# Reshaping a nanobody against a DUF4176 protein

Target, a DUF4176 domain-containing protein from Coriobacteriales (possibly one domain of it): MITNLDWLPVGSVVGLEGGERPVMIAGVMVTDGETSQLWDYLGYPYPEGRQQAGDFFFNKPQINEIYHVGFMNSTACAFQAYVEDKTPEFEEDKAKHKGAK

Starting binder, a 124-residue nanobody: QVQLQESGGGLVQAGGSLRLSCAASGRNVSSYLLGWFRQAPGKEREFVATVKSDGRPLVYADFVKGRFTLSRDNAKNMVYLQMNSLKPEDTAVYYCGALRYTIDGGERTFHEYWGQGTQVTVSS

The predicted pose of the binder on its target:
Amino acid sequence: MITNLDWLPVGSVVGLEGGERPVMIAGVMVTDGETSQLWDYLGYPYPEGRQQAGDFFFNKPQINEIYHVGFMNSTACAFQAYVEDKTPEFEEDKAKHKGAK
Amino acid sequence: QVQLQESGGGLVQAGGSLRLSCAASGRNVSSYLLGWFRQAPGKEREFVATVKSDGRPLVYADFVKGRFTLSRDNAKNMVYLQMNSLKPEDTAVYYCGALRYTIDGGERTFHEYWGQGTQVTVSS
């Protein structure tokens, strides 16, 4: 069973700790261009999608509900494998950028 | 090259069970994600289940609804799909896939290897 500690595919819809509305995952292993901070996910409000000022950057532990796991085909599965392979390097990079704030 | 061989298919009555096996071999096979897909006549190949590199299931398709269990033996490069409570809608050729995605210089490349498939037929 997939949990919030696992990488969720793009198109997943989740609930965030402290949030009132669901968020749709639109990107993984992302950089916030304003802060240069690395985040596990980029999301948009559900069901509206991307709004002018509605970008959500968040990490796996902030997810407290999984409403929907996104669509998976062979290319999505291949990308999931890539994300798994890159996770150690990504976590190392996150630690460096957090320290550099 | 990755080579995949499925086995364990057959004819079974609705409500029955089958266990599919996939033997994977080849250079760098351990760097691929292994998973099960199926294709019914006249339909596109669809995702069934895949296993994470650490041996835990990653995702199951919604139509599985807890009926199938996927496991992996990395020492033998084997993947197993235990199928229970089979329905006529599960009738398909089941394929084992070895999948990898790379980004090199901004160019994405999908690497896909497939077995020959094993037929599963569920009679009503």

The site is the target's helical stretch from S74 to E84, with loop residues I2, M72 and N73 alongside. The binder meets it with framework residues and all three CDR loops. Numbering is sequential along each chain rather than following an antibody scheme.

All structures and binding effects here are computed, not measured. Each round mutates the running best, initially the starting binder, and is compared with it. Mutated residues are always the binder's, and the partners they touch are the target's.

## Round 1: K52->L + Y101->F

K52 in CDR2 forms a salt bridge with target D6, and Y101 in CDR3 packs against A78, F79 and Y82. What follows from making both nonpolar?

Result: The pair is predicted to improve binding and becomes the running best. L52 trades the salt bridge for packing on A81 and E84, while F101 adds T75. Nonpolar contact with the helix probably helps, though neither mutation can be credited separately.

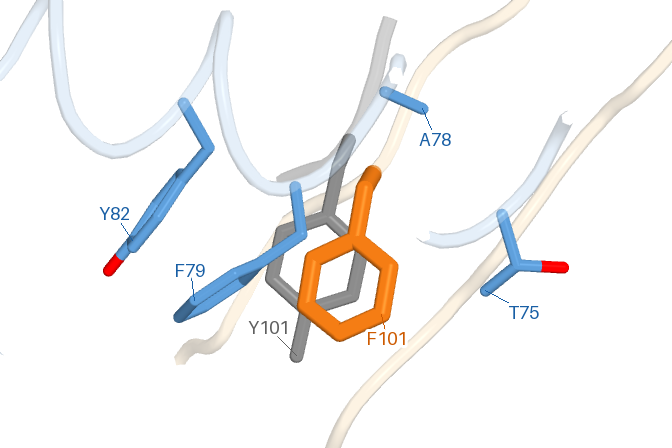
Y101->F beside target T75, A78, F79 and Y82, with the old side chain gray, the new one orange and the target blue. Each close-up shows one of several predicted models, with close polar atoms joined by dashes; a bond that most other predictions lack is treated as absent in the text.

## Round 2: V59->Q

V59 in CDR2 only grazes target Q80. How does a longer, polar side chain fare?

Result: Glutamine is predicted to improve binding and is carried forward. It brushes I2, V69 and M72. Its reach may help, but such light contacts explain little.

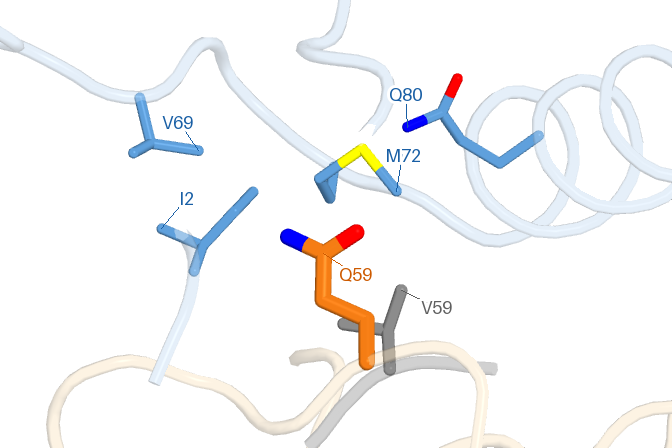
V59->Q with target I2, V69, M72 and Q80.

## Round 3: L58->R + L99->F + F101->V

L58 in CDR2 covers target Q80, A81 and E84. In CDR3, L99 touches S74, and F101 lies on A78, F79 and Y82. What does changing all three do?

Result: The combination is predicted to impair binding greatly, and the pose shifts. R58 gains a salt bridge with E84 and F99 adds C77 and A78, but R58 leaves Q80 and A81, and V101 keeps only Y82. The lost packing may outweigh the gains.

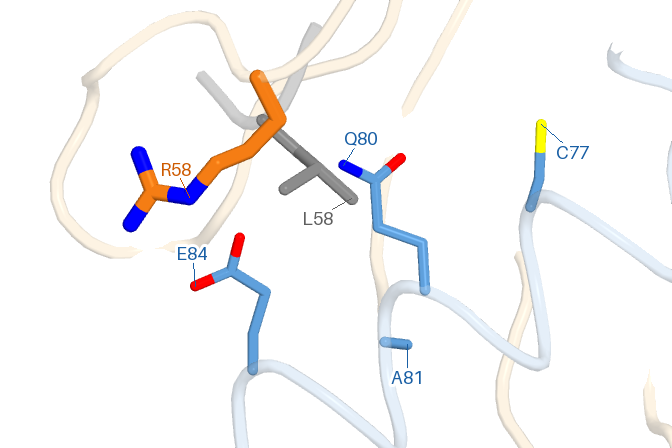
L58->R near target C77, Q80, A81 and E84.

## Round 4: L33->V + R100->V + F110->S

L33 in CDR1 rests on target C77 and A81. In CDR3, R100 skims A78, and F110 covers S74, T75 and A78. What happens with smaller side chains?

Result: Together they are predicted to impair binding severely. V33 loses C77, V100 still skims A78, and S110 barely reaches T75. Shrinking positions 33 and 110 probably leaves gaps against the helix.

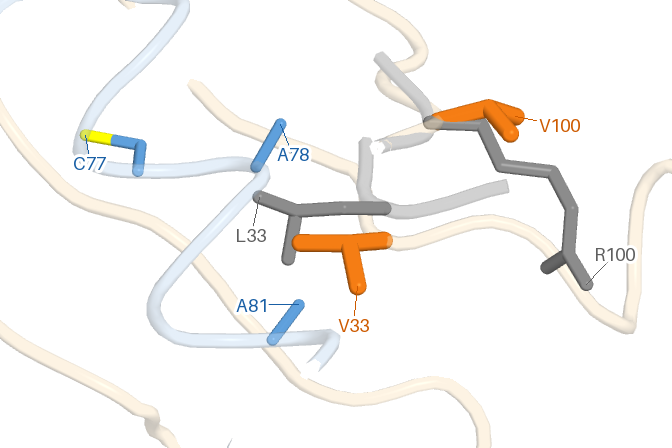
L33->V + R100->V with target C77, A78 and A81.

## Round 5: L58->N

L58 packs against target Q80, A81 and E84. Does a similarly sized amide suit this partly polar patch?

Result: Asparagine is predicted to impair binding. It only grazes C77, Q80 and E84. Leucine probably fits better because it covers A81 and the carbon stems of the polar residues.

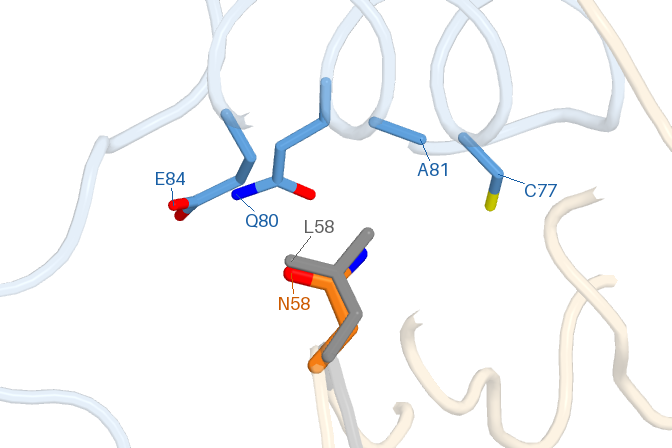
L58->N beside target C77, Q80, A81 and E84.

## Round 6: F101->R

F101 lies against target A78, F79 and Y82. What does a flexible, charged side chain do here?

Result: This single mutation is predicted to impair binding sharply. R101 makes a backbone hydrogen bond with A78 but loses Y82. The pose shifts, pulling binder L52 off the helix. The phenyl ring likely helps seat the nanobody.

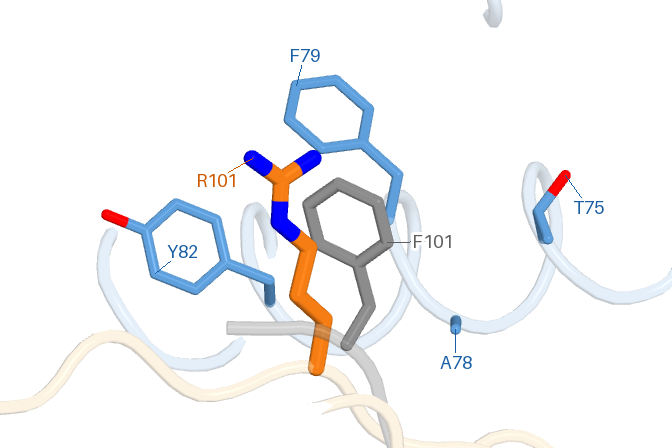
F101->R with target T75, A78, F79 and Y82.

## Round 7: P57->V + Q59->M + T102->R

In CDR2, P57 has no steady partner, and Q59 brushes target I2, V69 and M72. T102 in CDR3 packs on Y82. How does this trio compare?

Result: It is predicted to improve binding and becomes the running best. M59 packs against M72, and binder F37 gains target N73. V57 still has no steady partner, and R102 only grazes Y82. Methionine's flexible, nonpolar chain is a plausible contributor, though it is not isolated here.

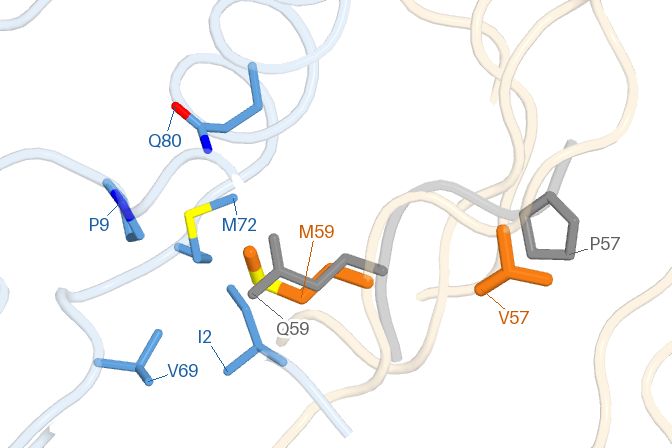
Q59->M + P57->V with target I2, P9, V69, M72 and Q80.

## Round 8: L99->F + F101->L

L99 touches target S74, while F101 spans T75, A78, F79 and Y82. What if they exchange side chains?

Result: The swap is predicted to impair binding. F99 adds C77 and A78, while L101 loses T75 and makes a backbone hydrogen bond with A78. The pose shifts, and binder R56 trades its salt bridge with target E84 for one with D6. Moving the ring may unseat CDR2.

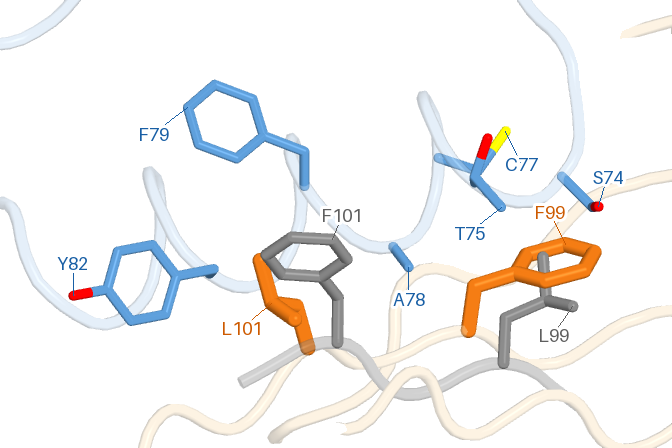
F101->L + L99->F with target S74, T75, C77, A78, F79 and Y82.

## Round 9: L52->F + F101->Y

L52 rests on target A81 and E84, and F101 on T75, A78, F79 and Y82. What do an added ring and a hydroxyl bring?

Result: These mutations are predicted to impair binding. F52 keeps both partners, but Y101 loses T75. Binder L58 leaves target A81, and binder I103 loses its backbone hydrogen bond to Y82. Either bulkier residue could be disturbing its neighbors.

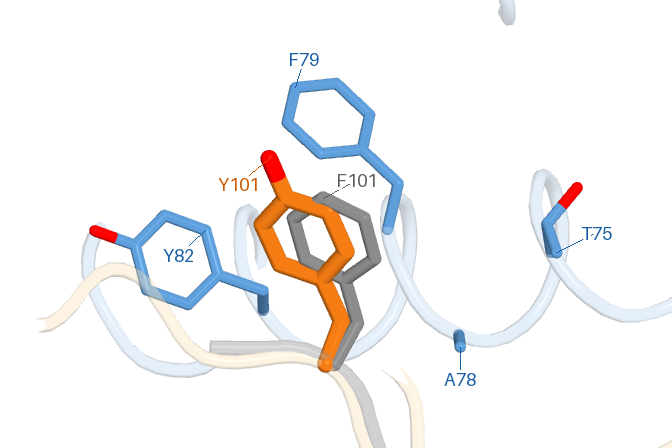
F101->Y beside target T75, A78, F79 and Y82.

## Round 10: M59->V

M59 packs against target M72. How does the original valine perform in this setting?

Result: The reversion is predicted to impair binding greatly. V59 merely brushes I2, and binder F37 loses target N73 and C77. With round 2, this suggests that position 59 needs length, since valine is nonpolar too.

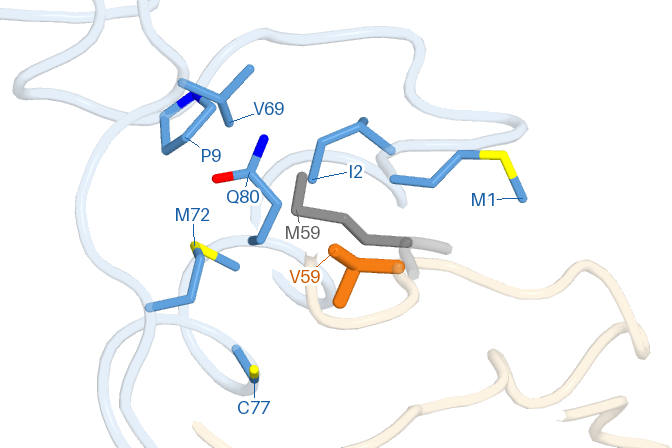
M59->V with target M1, I2, P9, V69, M72, C77 and Q80.

## Round 11: L52->R + M59->V

L52 touches target A81 and E84, and M59 touches M72. What happens when arginine accompanies the valine?

Result: The pair is predicted to impair binding, though less than valine alone. R52 forms a salt bridge with D85 but leaves A81, and V59 packs on I2 instead of M72. The bridge may partly offset the loss at position 59.

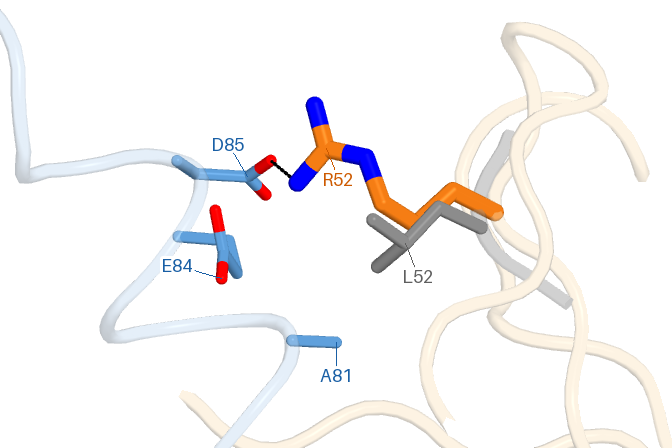
L52->R near target A81, E84 and D85.

## Round 12: L58->T + R100->L + I103->K

L58 covers target Q80, A81 and E84, and R100 skims A78. I103 in CDR3 packs on Y82 and hydrogen-bonds to it through its own backbone. What do these replacements do?

Result: They are predicted to impair binding. T58 leaves the helix for L5, L100 still skims A78, and K103 keeps the packing without the hydrogen bond. A looser hold on the helix is the likely cost.

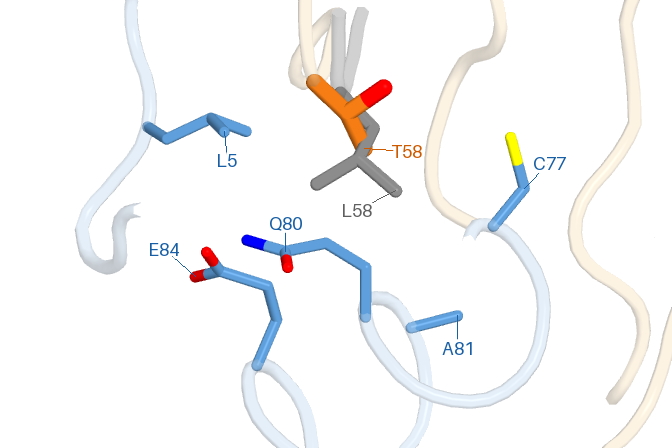
L58->T with target L5, C77, Q80, A81 and E84.

## Round 13: R56->K + M59->V + L99->F

R56 in CDR2 forms a salt bridge with target E84, M59 meets M72, and L99 meets S74. How does this combination fare?

Result: It is predicted to impair binding heavily. K56 has no steady partner despite keeping the charge, and V59 only brushes I2 and V69. F99 adds C77 and A78, but binder L52 and L58 both lose target A81. Weaker CDR2 contact probably dominates.

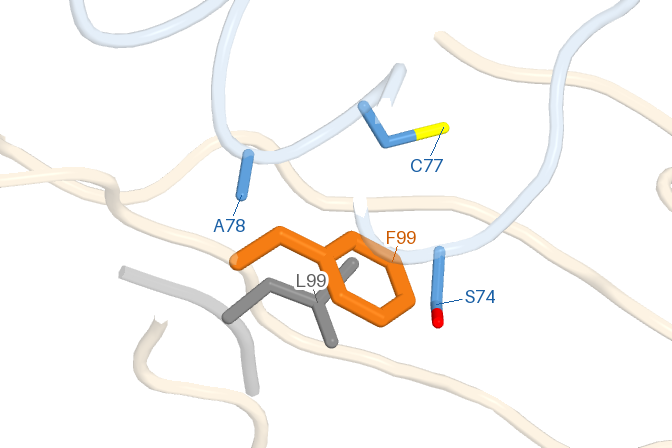
L99->F beside target S74, C77 and A78.

## Round 14: L52->K + L58->N + L99->F

L52 and L58 share target A81 and E84, L58 also touches Q80, and L99 meets S74. What comes of two polar residues and a ring?

Result: The trio is predicted to impair binding greatly. K52 forms a salt bridge with E84 while binder R56 loses its own. N58 only grazes Q80 and E84, and F99 adds A78. Trading one bridge for another seems unable to replace the leucines' packing on A81.

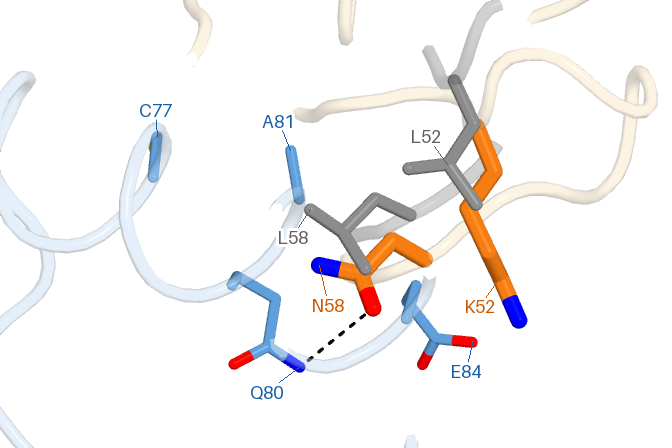
L58->N + L52->K with target C77, Q80, A81 and E84.

## Round 15: L52->K + L58->N + F101->L

The same leucines cover target A81 and E84, while F101 spans T75, A78, F79 and Y82. What if the third mutation falls there?

Result: This set is also predicted to impair binding severely. K52 forms a salt bridge with D85, N58 keeps only A81, and L101 loses T75 and Y82. Binder R56 again loses its bridge. Thinner packing in both loops is a likely cause.

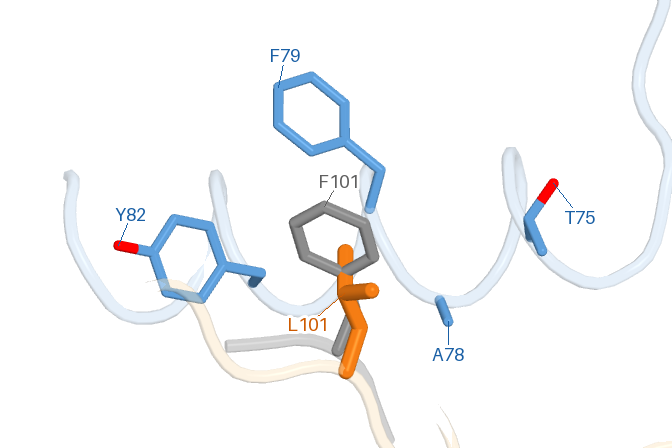
F101->L with target T75, A78, F79 and Y82.

## Round 16: L52->K + M59->V + R100->N

L52 rests on target A81 and E84, M59 meets M72, and R100 skims A78. What do two reversions and an amide do?

Result: Together they are predicted to impair binding. K52 and binder R56 turn from target E84 to form salt bridges with D6. V59 and N100 make only glancing contacts. CDR2 appears to lose some of its grip on the helix.

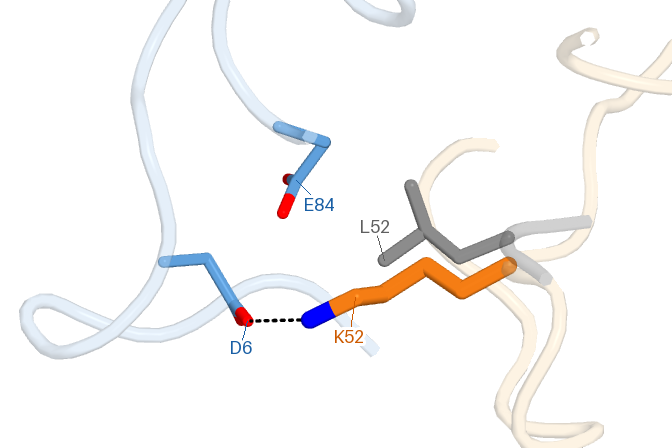
L52->K with target D6 and E84, the old binder laid onto the new pose.

## Round 17: L52->R + V57->S + R102->T

L52 packs on target A81 and E84, V57 has no steady partner, and R102 grazes Y82. How do these polar replacements compare?

Result: They are predicted to impair binding sharply. R52 keeps both partners and adds a salt bridge with D85, S57 hydrogen-bonds to E84, and T102 grazes Y82. However, binder R56 loses its bridge, and binder L58 leaves target Q80 and A81. The new bonds may come at these neighbors' expense.

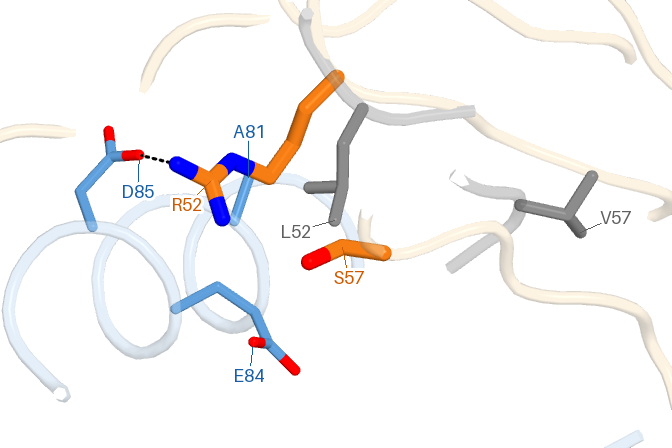
L52->R + V57->S with target A81, E84 and D85.

## The overall best

The round 7 design carries K52->L + P57->V + V59->M + Y101->F + T102->R. These mutations are predicted to improve binding greatly over the start, with moderate confidence in the modelled interface.

Final sequence: QVQLQESGGGLVQAGGSLRLSCAASGRNVSSYLLGWFRQAPGKEREFVATVLSDGRVLMYADFVKGRFTLSRDNAKNMVYLQMNSLKPEDTAVYYCGALRFRIDGGERTFHEYWGQGTQVTVSS

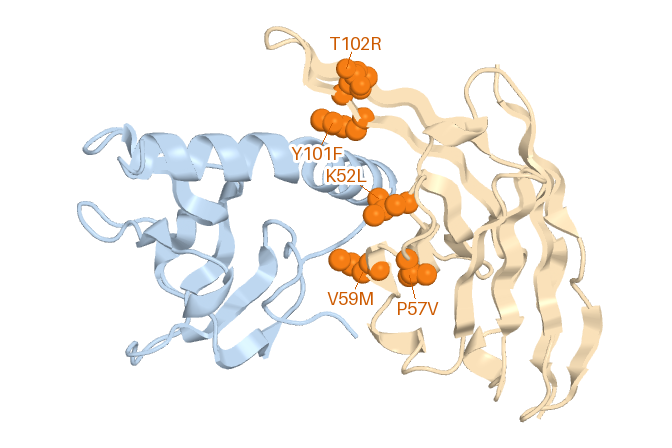
The final complex, with the target pale blue, the binder pale orange and side chains that differ from the start as orange spheres.

## What this target wants

The predictions favor broad nonpolar packing along the target helix. Phenylalanine at binder position 101 covers target T75, A78, F79 and Y82, and leucine at 58 covers Q80, A81 and E84. A long side chain at 59, such as methionine, reaches target M72. Single mutations support these three choices.

Combined mutations also favor keeping binder L33 and L52 on target A81, F110 on S74, T75 and A78, I103 on Y82, and R56 paired with E84. Binder framework residues F37, F47 and W114 cover the target's M72 to C77 region but remain untested.

The predictions disfavor valine at binder position 59, asparagine at 58 and arginine at 101. No combination containing phenylalanine at 99 comes out ahead, despite its extra contacts. Above all, they argue against gaining a salt bridge or hydrogen bond at the cost of packing on the helix.